# Shaping a minibinder against phosphoribosyl-ATP pyrophosphatase

The starting design was a 94-residue helical minibinder, set against phosphoribosyl-ATP pyrophosphatase from Burkholderiales. All structures and binding effects described here were computed, and none were measured.

Target: MSAHPPLTGPDVLAHLGEVVAQRRDEGEPDKSYVAKLFSKGLDHILKKVGEEATEVVLAAKDGDPQKLVYEVADLWFHSIVALAALKVEPGQVLAELARREGLSGLEEFAARSRPQATPQPATDTAPPPSA

Starting binder: MTKEEIKEFAKKAAEKGIVASQAIDIAEKLANETNDPKFKEVVAEIKKAKYEGGYDNADYPSSQEEFITYALEKAMKSGKYGEIVVDLIRKKMQ

This is the structural model for those sequences.
Amino acid sequence: MSAHPPLTGPDVLAHLGEVVAQRRDEGEPDKSYVAKLFSKGLDHILKKVGEEATEVVLAAKDGDPQKLVYEVADLWFHSIVALAALKVEPGQVLAELARREGLSGLEEFAARSRPQATPQPATDTAPPPSA
Amino acid sequence: MTKEEIKEFAKKAAEKGIVASQAIDIAEKLANETNDPKFKEVVAEIKKAKYEGGYDNADYPSSQEEFITYALEKAMKSGKYGEIVVDLIRKKMQ
Repeated sequence: MSAHPPLTGPDVLAHLGEVVAQRRDEGEPDKSYVAKLFSKGLDHILKKVGEEATEVVLAAKDGDPQKLVYEVADLWFHSIVALAALKVEPGQVLAELARREGLSGLEEFAARSRPQATPQPATDTAPPPSA
Repeated sequence: MTKEEIKEFAKKAAEKGIVASQAIDIAEKLANETNDPKFKEVVAEIKKAKYEGGYDNADYPSSQEEFITYALEKAMKSGKYGEIVVDLIRKKMQ
């Protein structure tokens, strides 16, 4: 009986990336959908990404939250397949998103500790960095 | 419609940007309006094929064309509603 906790958040994406890469490398299109996608090639995978993006738009315009969740999950899944076709892991995408949000612990810590390098702010105030 | 005509129509629909959820929504609205239990069951089967989880099934359609073909073949076996679904999709392609 497994004692592992359930996968959450980023762990789910990392796990999917590992499974997708395994199916890419095994090359058994008769045994899995992912292997079939890779056997059809990159252009087919990219077409699926576009198709799922259209499904997301339609689900959102319908105002159907459950369908939206299904279609966003399909878009994310096929995006992970596209990443794997180019040997990119989902964690690299998460790192880029974190960079855009300033969530790097070392960068964030360093910016808070340095005196002046990058102060600037909004023009509406000369506020201290603290609220 | 023959199987070959269905495949050709599905290819054209997919090329015009029709996606699986639109085809399902059209069939489902028709099923609800007609309230035919056999056709409702066919539509439920088609929805299950689209929305059931698991990416381990090698037989799962890998394109909009393949899914629309599958859905229309199922709808045609339900009787007269298959041709009506095709006509409704054709109107959406315009």

The binder's Val19, Ala20, Ser21 and Gln22, leading into its second helix, lay against the target's Thr54, Glu55 and Leu58. Its third helix reached the target's Tyr70, Glu71 and Asp74. A long binder loop then ran past the target's Tyr33 and Lys36 into the fourth helix, where the binder's Glu66 paired with the target's Lys40.

Each trial mutated the binder and was compared with the baseline, the best design up to that point.

## The second helix and the long loop

Trial 1 changed serine 21 to asparagine, and the model expected diminished binding. At the start of the second helix, Ser21 had hydrogen-bonded to the target's Glu55 through both backbone and side chain. The variant had no reliable docked position, perhaps because the longer amide could not reproduce that compact arrangement.

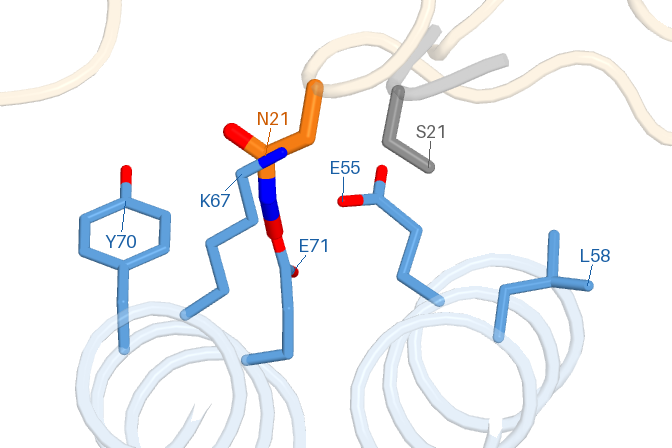
Ser21 (gray, old) to Asn (orange, new), with target residues including Glu55 and Leu58 in blue. Only one of the repeated predictions is pictured each time, with dashes for its possible hydrogen bonds; only those that persist from model to model count as bonds in the text.

Trial 2 combined valine 19 to arginine, tyrosine 55 to tryptophan and proline 61 to tryptophan, probably making a weaker binder than the baseline. Val19 had rested on the target's Thr54 and Glu55, Tyr55 had engaged its Tyr33, Phe77 and Asp74, and Pro61 had grazed its Tyr33. The model could not place the bulkier variant with confidence, and no single mutation can be blamed.

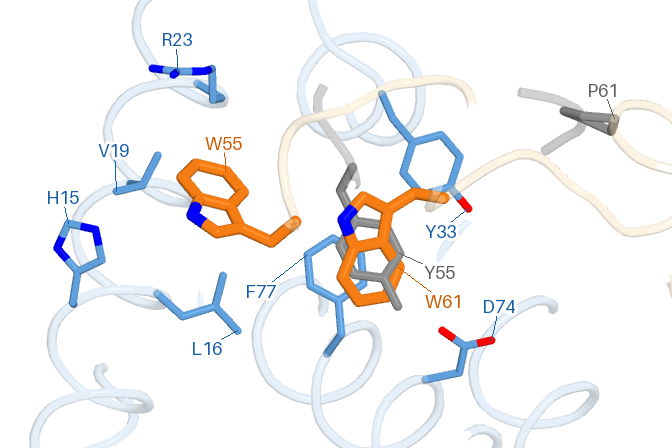
Tyr55 to Trp and Pro61 to Trp, with the target's Tyr33, Asp74 and Phe77.

Trial 3, serine 62 to tyrosine, was dropped for worse predicted binding. This loop serine had hydrogen-bonded to the target's Lys40 and His44. No dependable pose emerged, suggesting that a large ring fits poorly in this polar spot.

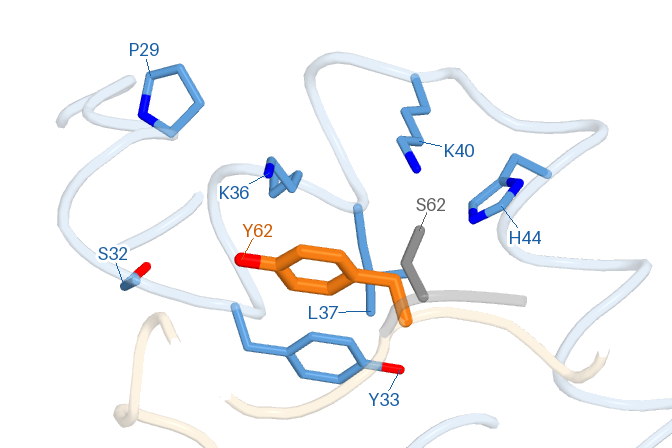
Ser62 to Tyr, near the target's Lys36, Lys40 and His44.

Under trial 4's mutation, alanine 58 to proline, modelled binding was essentially unaffected. Both residues lay on the target's Asp30, Lys31 and Ser32 loop and made a backbone hydrogen bond to its Lys36. The baseline kept alanine.

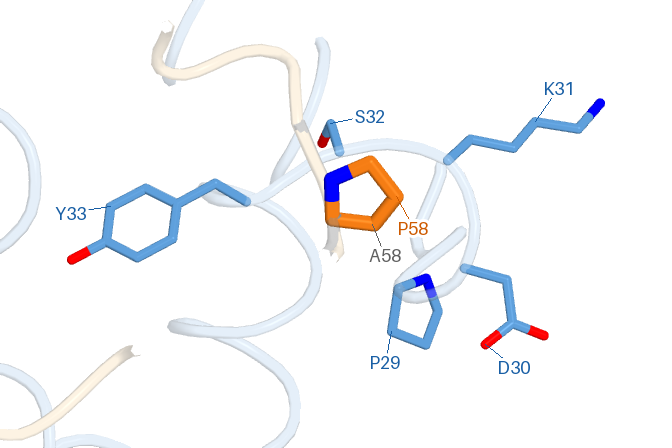
Ala58 to Pro, beside target residues Pro29 through Tyr33.

Trial 5, tyrosine 55 to alanine, came out as probably looser than the baseline. The tyrosine had packed against the target's Tyr33 and Phe77 and hydrogen-bonded to its Asp74. A methyl group can replace neither ring nor hydroxyl, which may explain why the docking became uncertain.

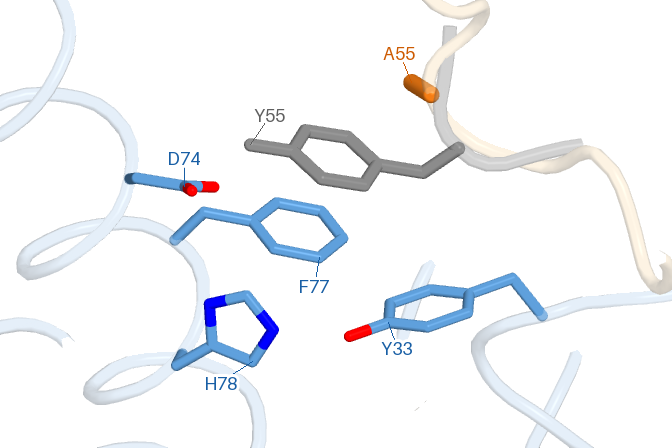
Tyr55 to Ala, with the target's Tyr33, Asp74, Phe77 and His78.

## From the loop into the fourth helix

Trial 6 brought together alanine 58 to proline, tyrosine 60 to leucine and glutamine 64 to methionine. Predicted binding improved greatly, and all three entered the baseline. Pro58 kept alanine's contacts, and Leu60 preserved the packing on the target's Tyr33 and the backbone bond to its Lys36.

In the fourth helix, Gln64 had leaned on the target's Glu51. Met64 added a backbone hydrogen bond there and reached the target's Glu55, plausibly covering the carbon stems of both glutamates. Since proline alone had been neutral, the gain probably involved Leu60, Met64 or the combination.

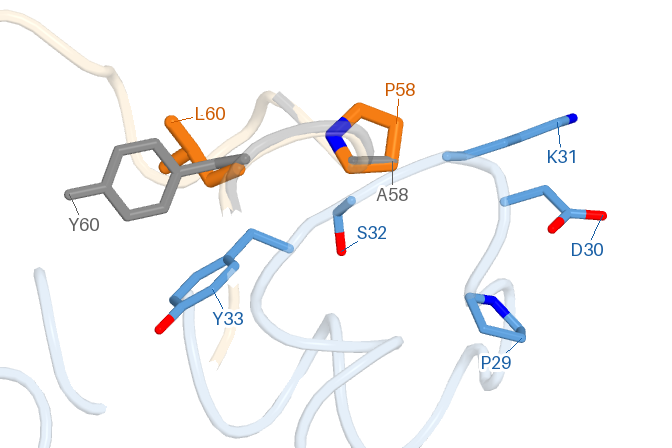
Ala58 to Pro and Tyr60 to Leu, beside target residues Pro29 through Tyr33.

Given trial 7's serine 62 to aspartate, the model expected roughly unaltered binding. Aspartate retained hydrogen bonding to the target's His44 and formed salt bridges with its Lys36 and Lys40. The cost of stripping water from those charges may have offset the new pairings. Serine stayed.

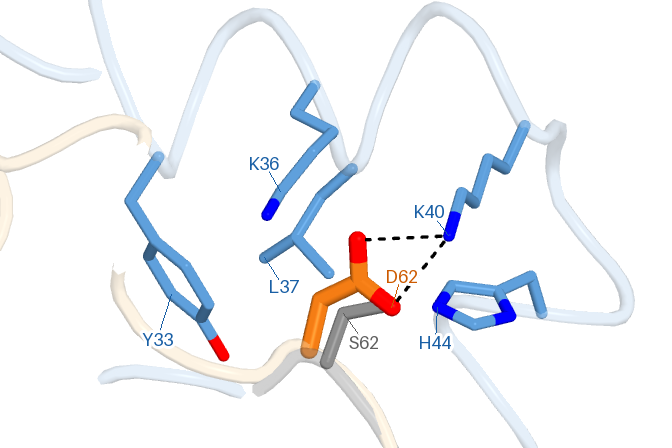
Ser62 to Asp, with the target's Lys36, Lys40 and His44.

Trial 8 changed valine 19 to leucine, glutamine 22 to glutamate and methionine 64 to glutamate, yielding what was probably a far weaker binder. The original residues had covered the target's Glu51, Thr54, Glu55 and Leu58, and the variant found no convincing pose. Adding acids to an acidic surface could be responsible, though the mutations were not separated.

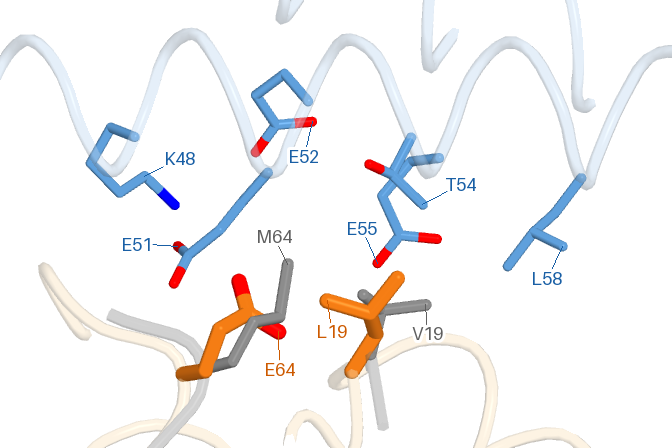
Met64 to Glu and Val19 to Leu, with the target's Glu51, Thr54, Glu55 and Leu58.

## The loop around position 55

Trial 9, glycine 54 to asparagine, was a keeper, with better predicted binding. Neither residue made steady contact with the target, so the contacts do not explain the gain. Asn54 joined the baseline.

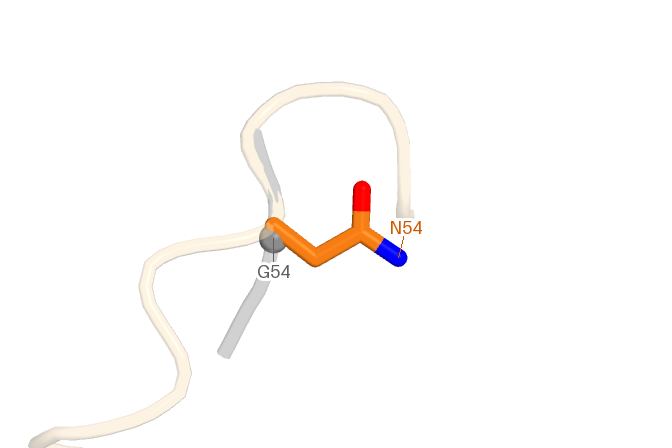
Gly54 to Asn, with no target residue close enough to draw.

Under trial 10's aspartate 25 to glutamate, tyrosine 55 to alanine and leucine 60 to glycine, computed binding was far worse. Asp25 had paired with the target's Lys67 while sitting near its like-charged Asp62, and Tyr55 and Leu60 had both packed on its Tyr33. No trustworthy pose remained. Ala55 had already fared badly alone, so this says little about the other two.

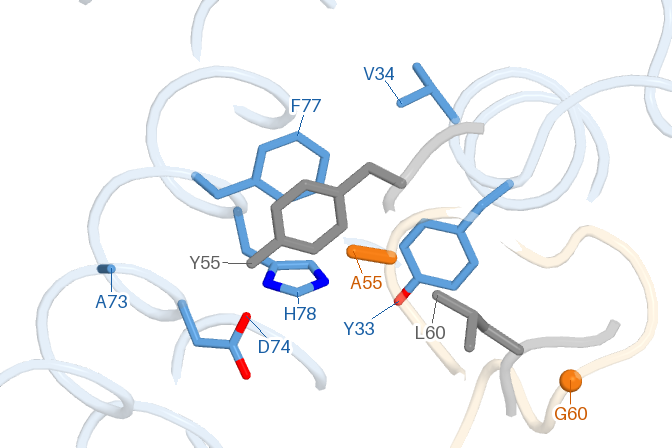
Tyr55 to Ala and Leu60 to Gly, with the target's Tyr33, Asp74 and Phe77.

Trial 11, tyrosine 55 to proline, registered as probably much looser than the baseline. Proline touched the target's Phe77 and made a backbone hydrogen bond with its Tyr33, but lost the packing on Tyr33 and the bond to Asp74. As with alanine, the missing ring and hydroxyl are a likely cause.

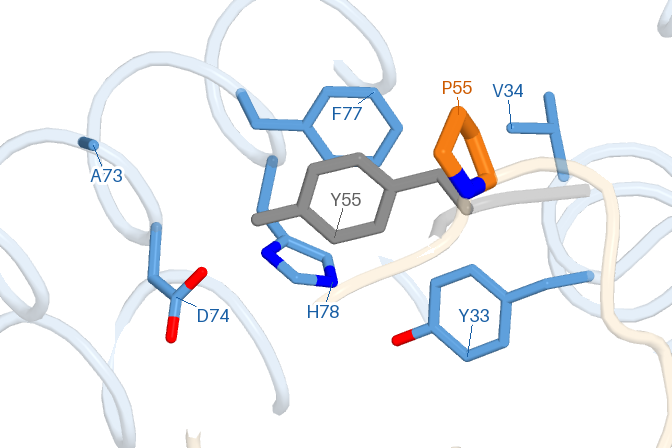
Tyr55 to Pro, among the target's Tyr33, Asp74 and Phe77.

## The flanking helices and the loop between them

With trial 12's phenylalanine 67 to glutamate, predicted binding improved, and the mutation was carried forward. The phenylalanine, in the fourth helix, had no steady partner, whereas glutamate formed a salt bridge with the target's Lys48. That pairing apparently outweighed the nearby negative charges of the target's Glu52 and Glu55. There were losses too: the binder's Lys50 gave up salt bridges to the target's Glu52 and Asp74, and the binder's Ser62 stopped packing on the target's His44.

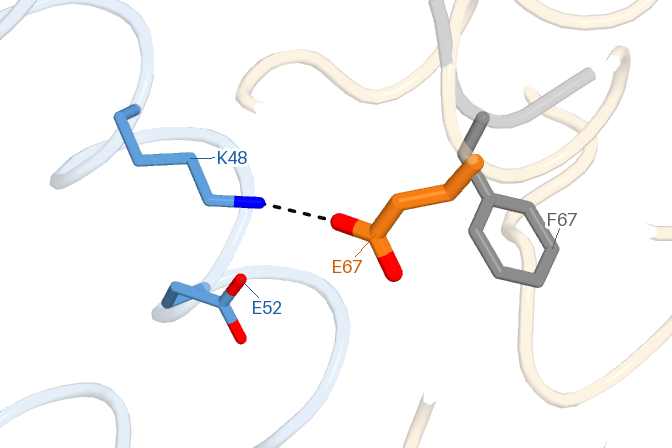
Phe67 to Glu, with the target's Lys48 and Glu52.

Given trial 13's tyrosine 51 to leucine, proline 61 to glycine and serine 63 to threonine, the model expected sharply diminished binding. Tyr51, in the third helix, had packed on the target's Tyr70, while the other two only brushed the target. The variant could not be docked reliably. Lost aromatic packing or a floppier loop could each have contributed.

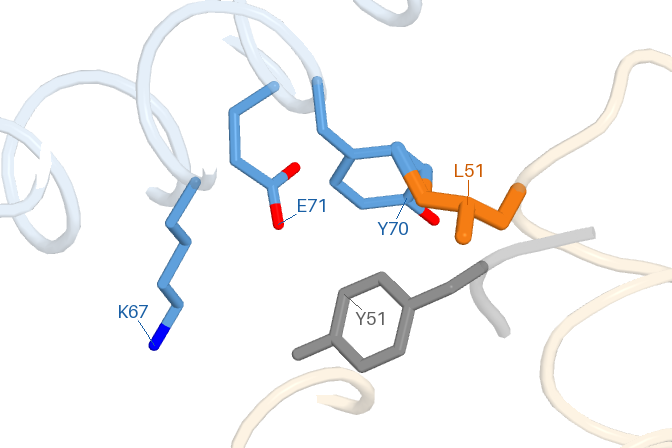
Tyr51 to Leu, with the target's Lys67, Tyr70 and Glu71.

Trial 14 changed proline 58 to leucine, probably giving a much weaker binder than the baseline. Leucine kept proline's local contacts, but the binder's Ser62 lost a hydrogen bond to the target's His44, and its Met64 came off the target's Glu55. The larger side chain may have shifted the loop and the helix beyond it.

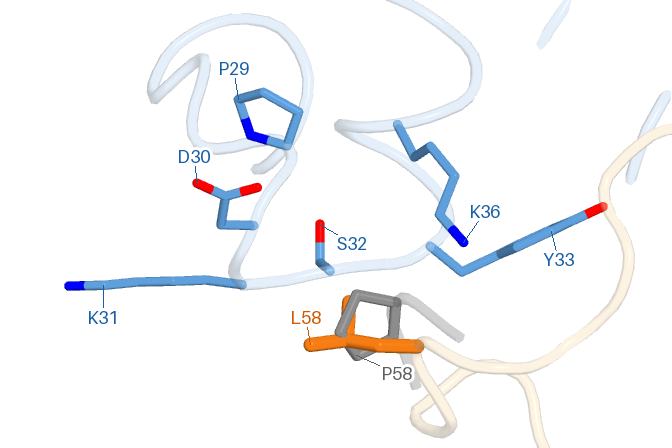
Pro58 to Leu, with the target's Asp30, Lys31, Ser32 and Lys36.

Trial 15 joined tyrosine 51 to lysine, aspartate 56 to tyrosine and glutamate 67 to tyrosine, and was dropped for far worse predicted binding. It removed the ring lying on the target's Tyr70 and the acids paired with its Arg23 and Lys48. The pose became uncertain, and the individual costs are unknown.

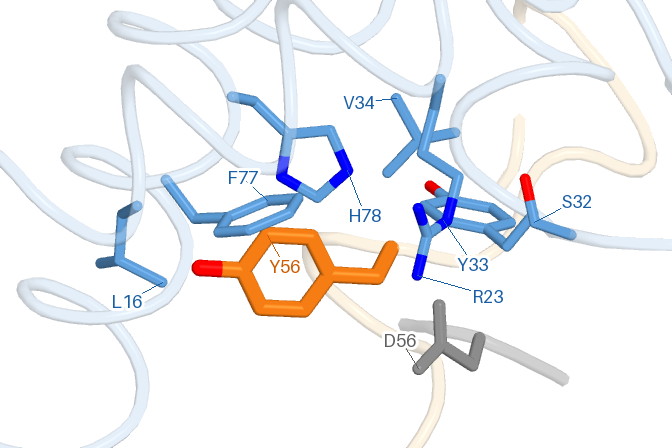
Asp56 to Tyr, with the variant laid onto the earlier design's pose near the target's Arg23 and Tyr33.

Under trial 16's valine 19 to alanine, tyrosine 55 to arginine and glutamate 67 to aspartate, modelled binding was much worse, with no settled pose. Val19 had packed on the target's Thr54, Glu55 and Leu58, and Glu67 had reached its Lys48, so shortening either might matter. Losing Tyr55's ring is also a suspect, given the single mutations there.

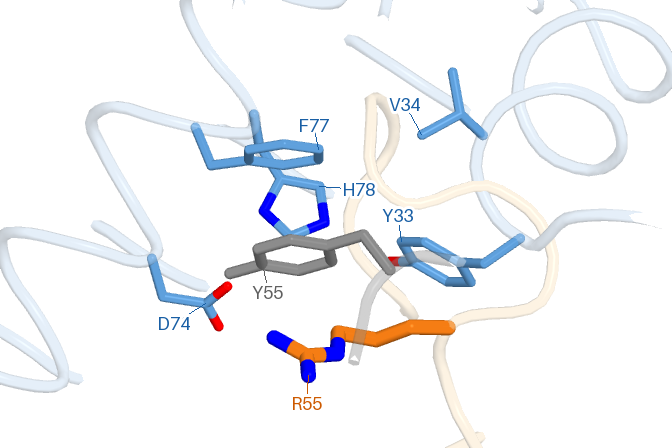
Tyr55 to Arg, with the variant laid onto the earlier design's pose near the target's Tyr33, Asp74 and Phe77.

Trial 17, glutamate 66 to glutamine, looked likely to be far looser than the baseline. Glu66 had formed a salt bridge with the target's Lys40, while glutamine held no steady contact. The two are nearly the same size, which points to charge as the important feature.

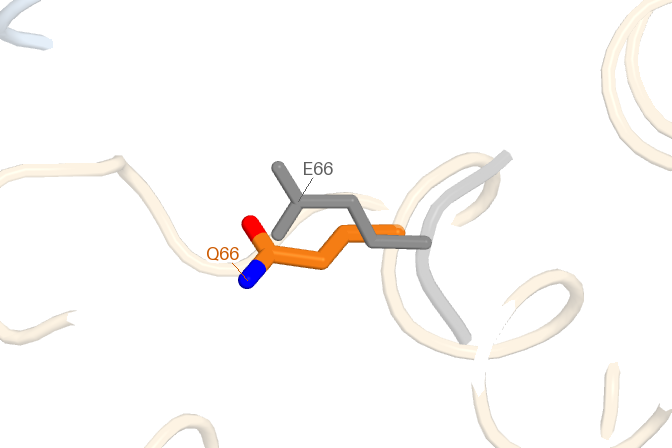
Glu66 to Gln, with the old binder laid onto the new pose and no target residue close enough to draw.

## The first helix and position 58

With trial 18's phenylalanine 9 to leucine, predicted binding held about steady. Neither side chain at this first-helix position had a lasting contact with the target, and the baseline kept phenylalanine.

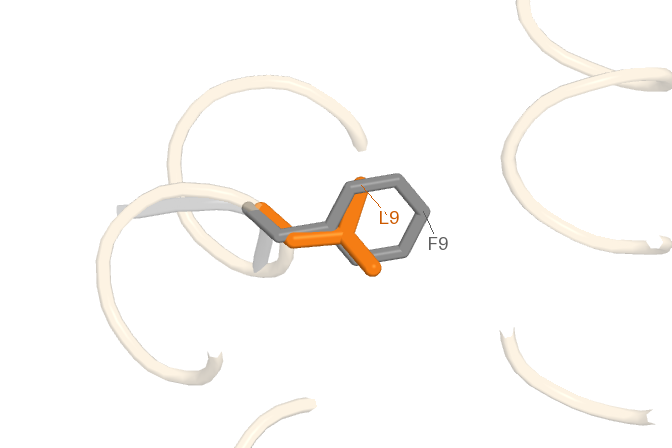
Phe9 to Leu, with no target residue near enough to show.

Given trial 19's proline 58 to methionine, the model expected greatly diminished binding. Methionine kept proline's contacts and added packing on the target's Pro29 and Lys36, yet the binder's Ser62 lost a hydrogen bond to the target's His44, just as with leucine. Extra bulk here seemed to disturb the loop farther along.

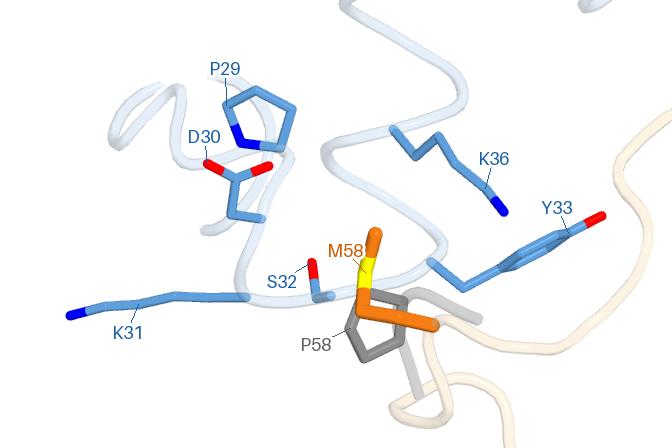
Pro58 to Met, with the target's Pro29 through Tyr33 and Lys36.

## What the target wants

The best design came from trial 12 and carried Asn54, Pro58, Leu60, Met64 and Glu67. It had a confidently modelled interface and was predicted to bind far better than the start.

Best design: MTKEEIKEFAKKAAEKGIVASQAIDIAEKLANETNDPKFKEVVAEIKKAKYEGNYDNPDLPSSMEEEITYALEKAMKSGKYGEIVVDLIRKKMQ

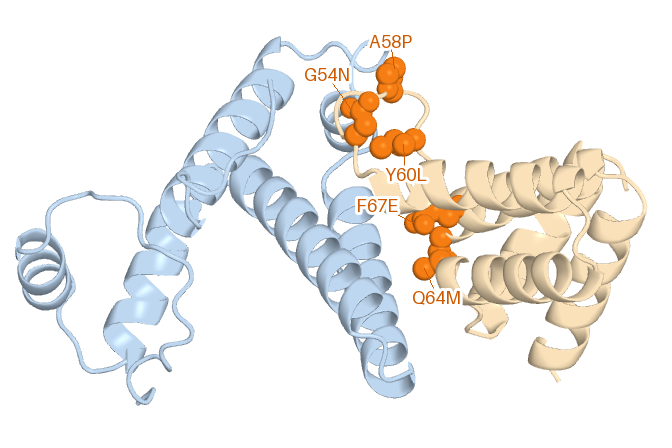
The whole final complex, with the target pale blue, the binder pale orange and side chains that differ from the start as orange spheres.

The predictions favor tyrosine at binder position 55, with its ring against the target's Tyr33 and Phe77 and its hydroxyl by Asp74. They favor small residues at binder positions 21 and 62: serine facing the target's Glu55, and serine or aspartate by its Lys40 and His44. Binder position 58 suits a compact proline or alanine, while positions 66 and 67 suit glutamates that reach the target's Lys40 and Lys48.

The binder's Leu60 and Met64 offer nonpolar packing but were favored only as part of a group, and its Asn54 helped without an evident contact. Its Val19, Tyr51 and Asp56 also sit in the interface, though none was tested alone.

The predictions argue against removing the ring at binder position 55, neutralizing 66, lengthening 21, or putting bulky side chains at 58 or 62, even when the bulk adds contacts.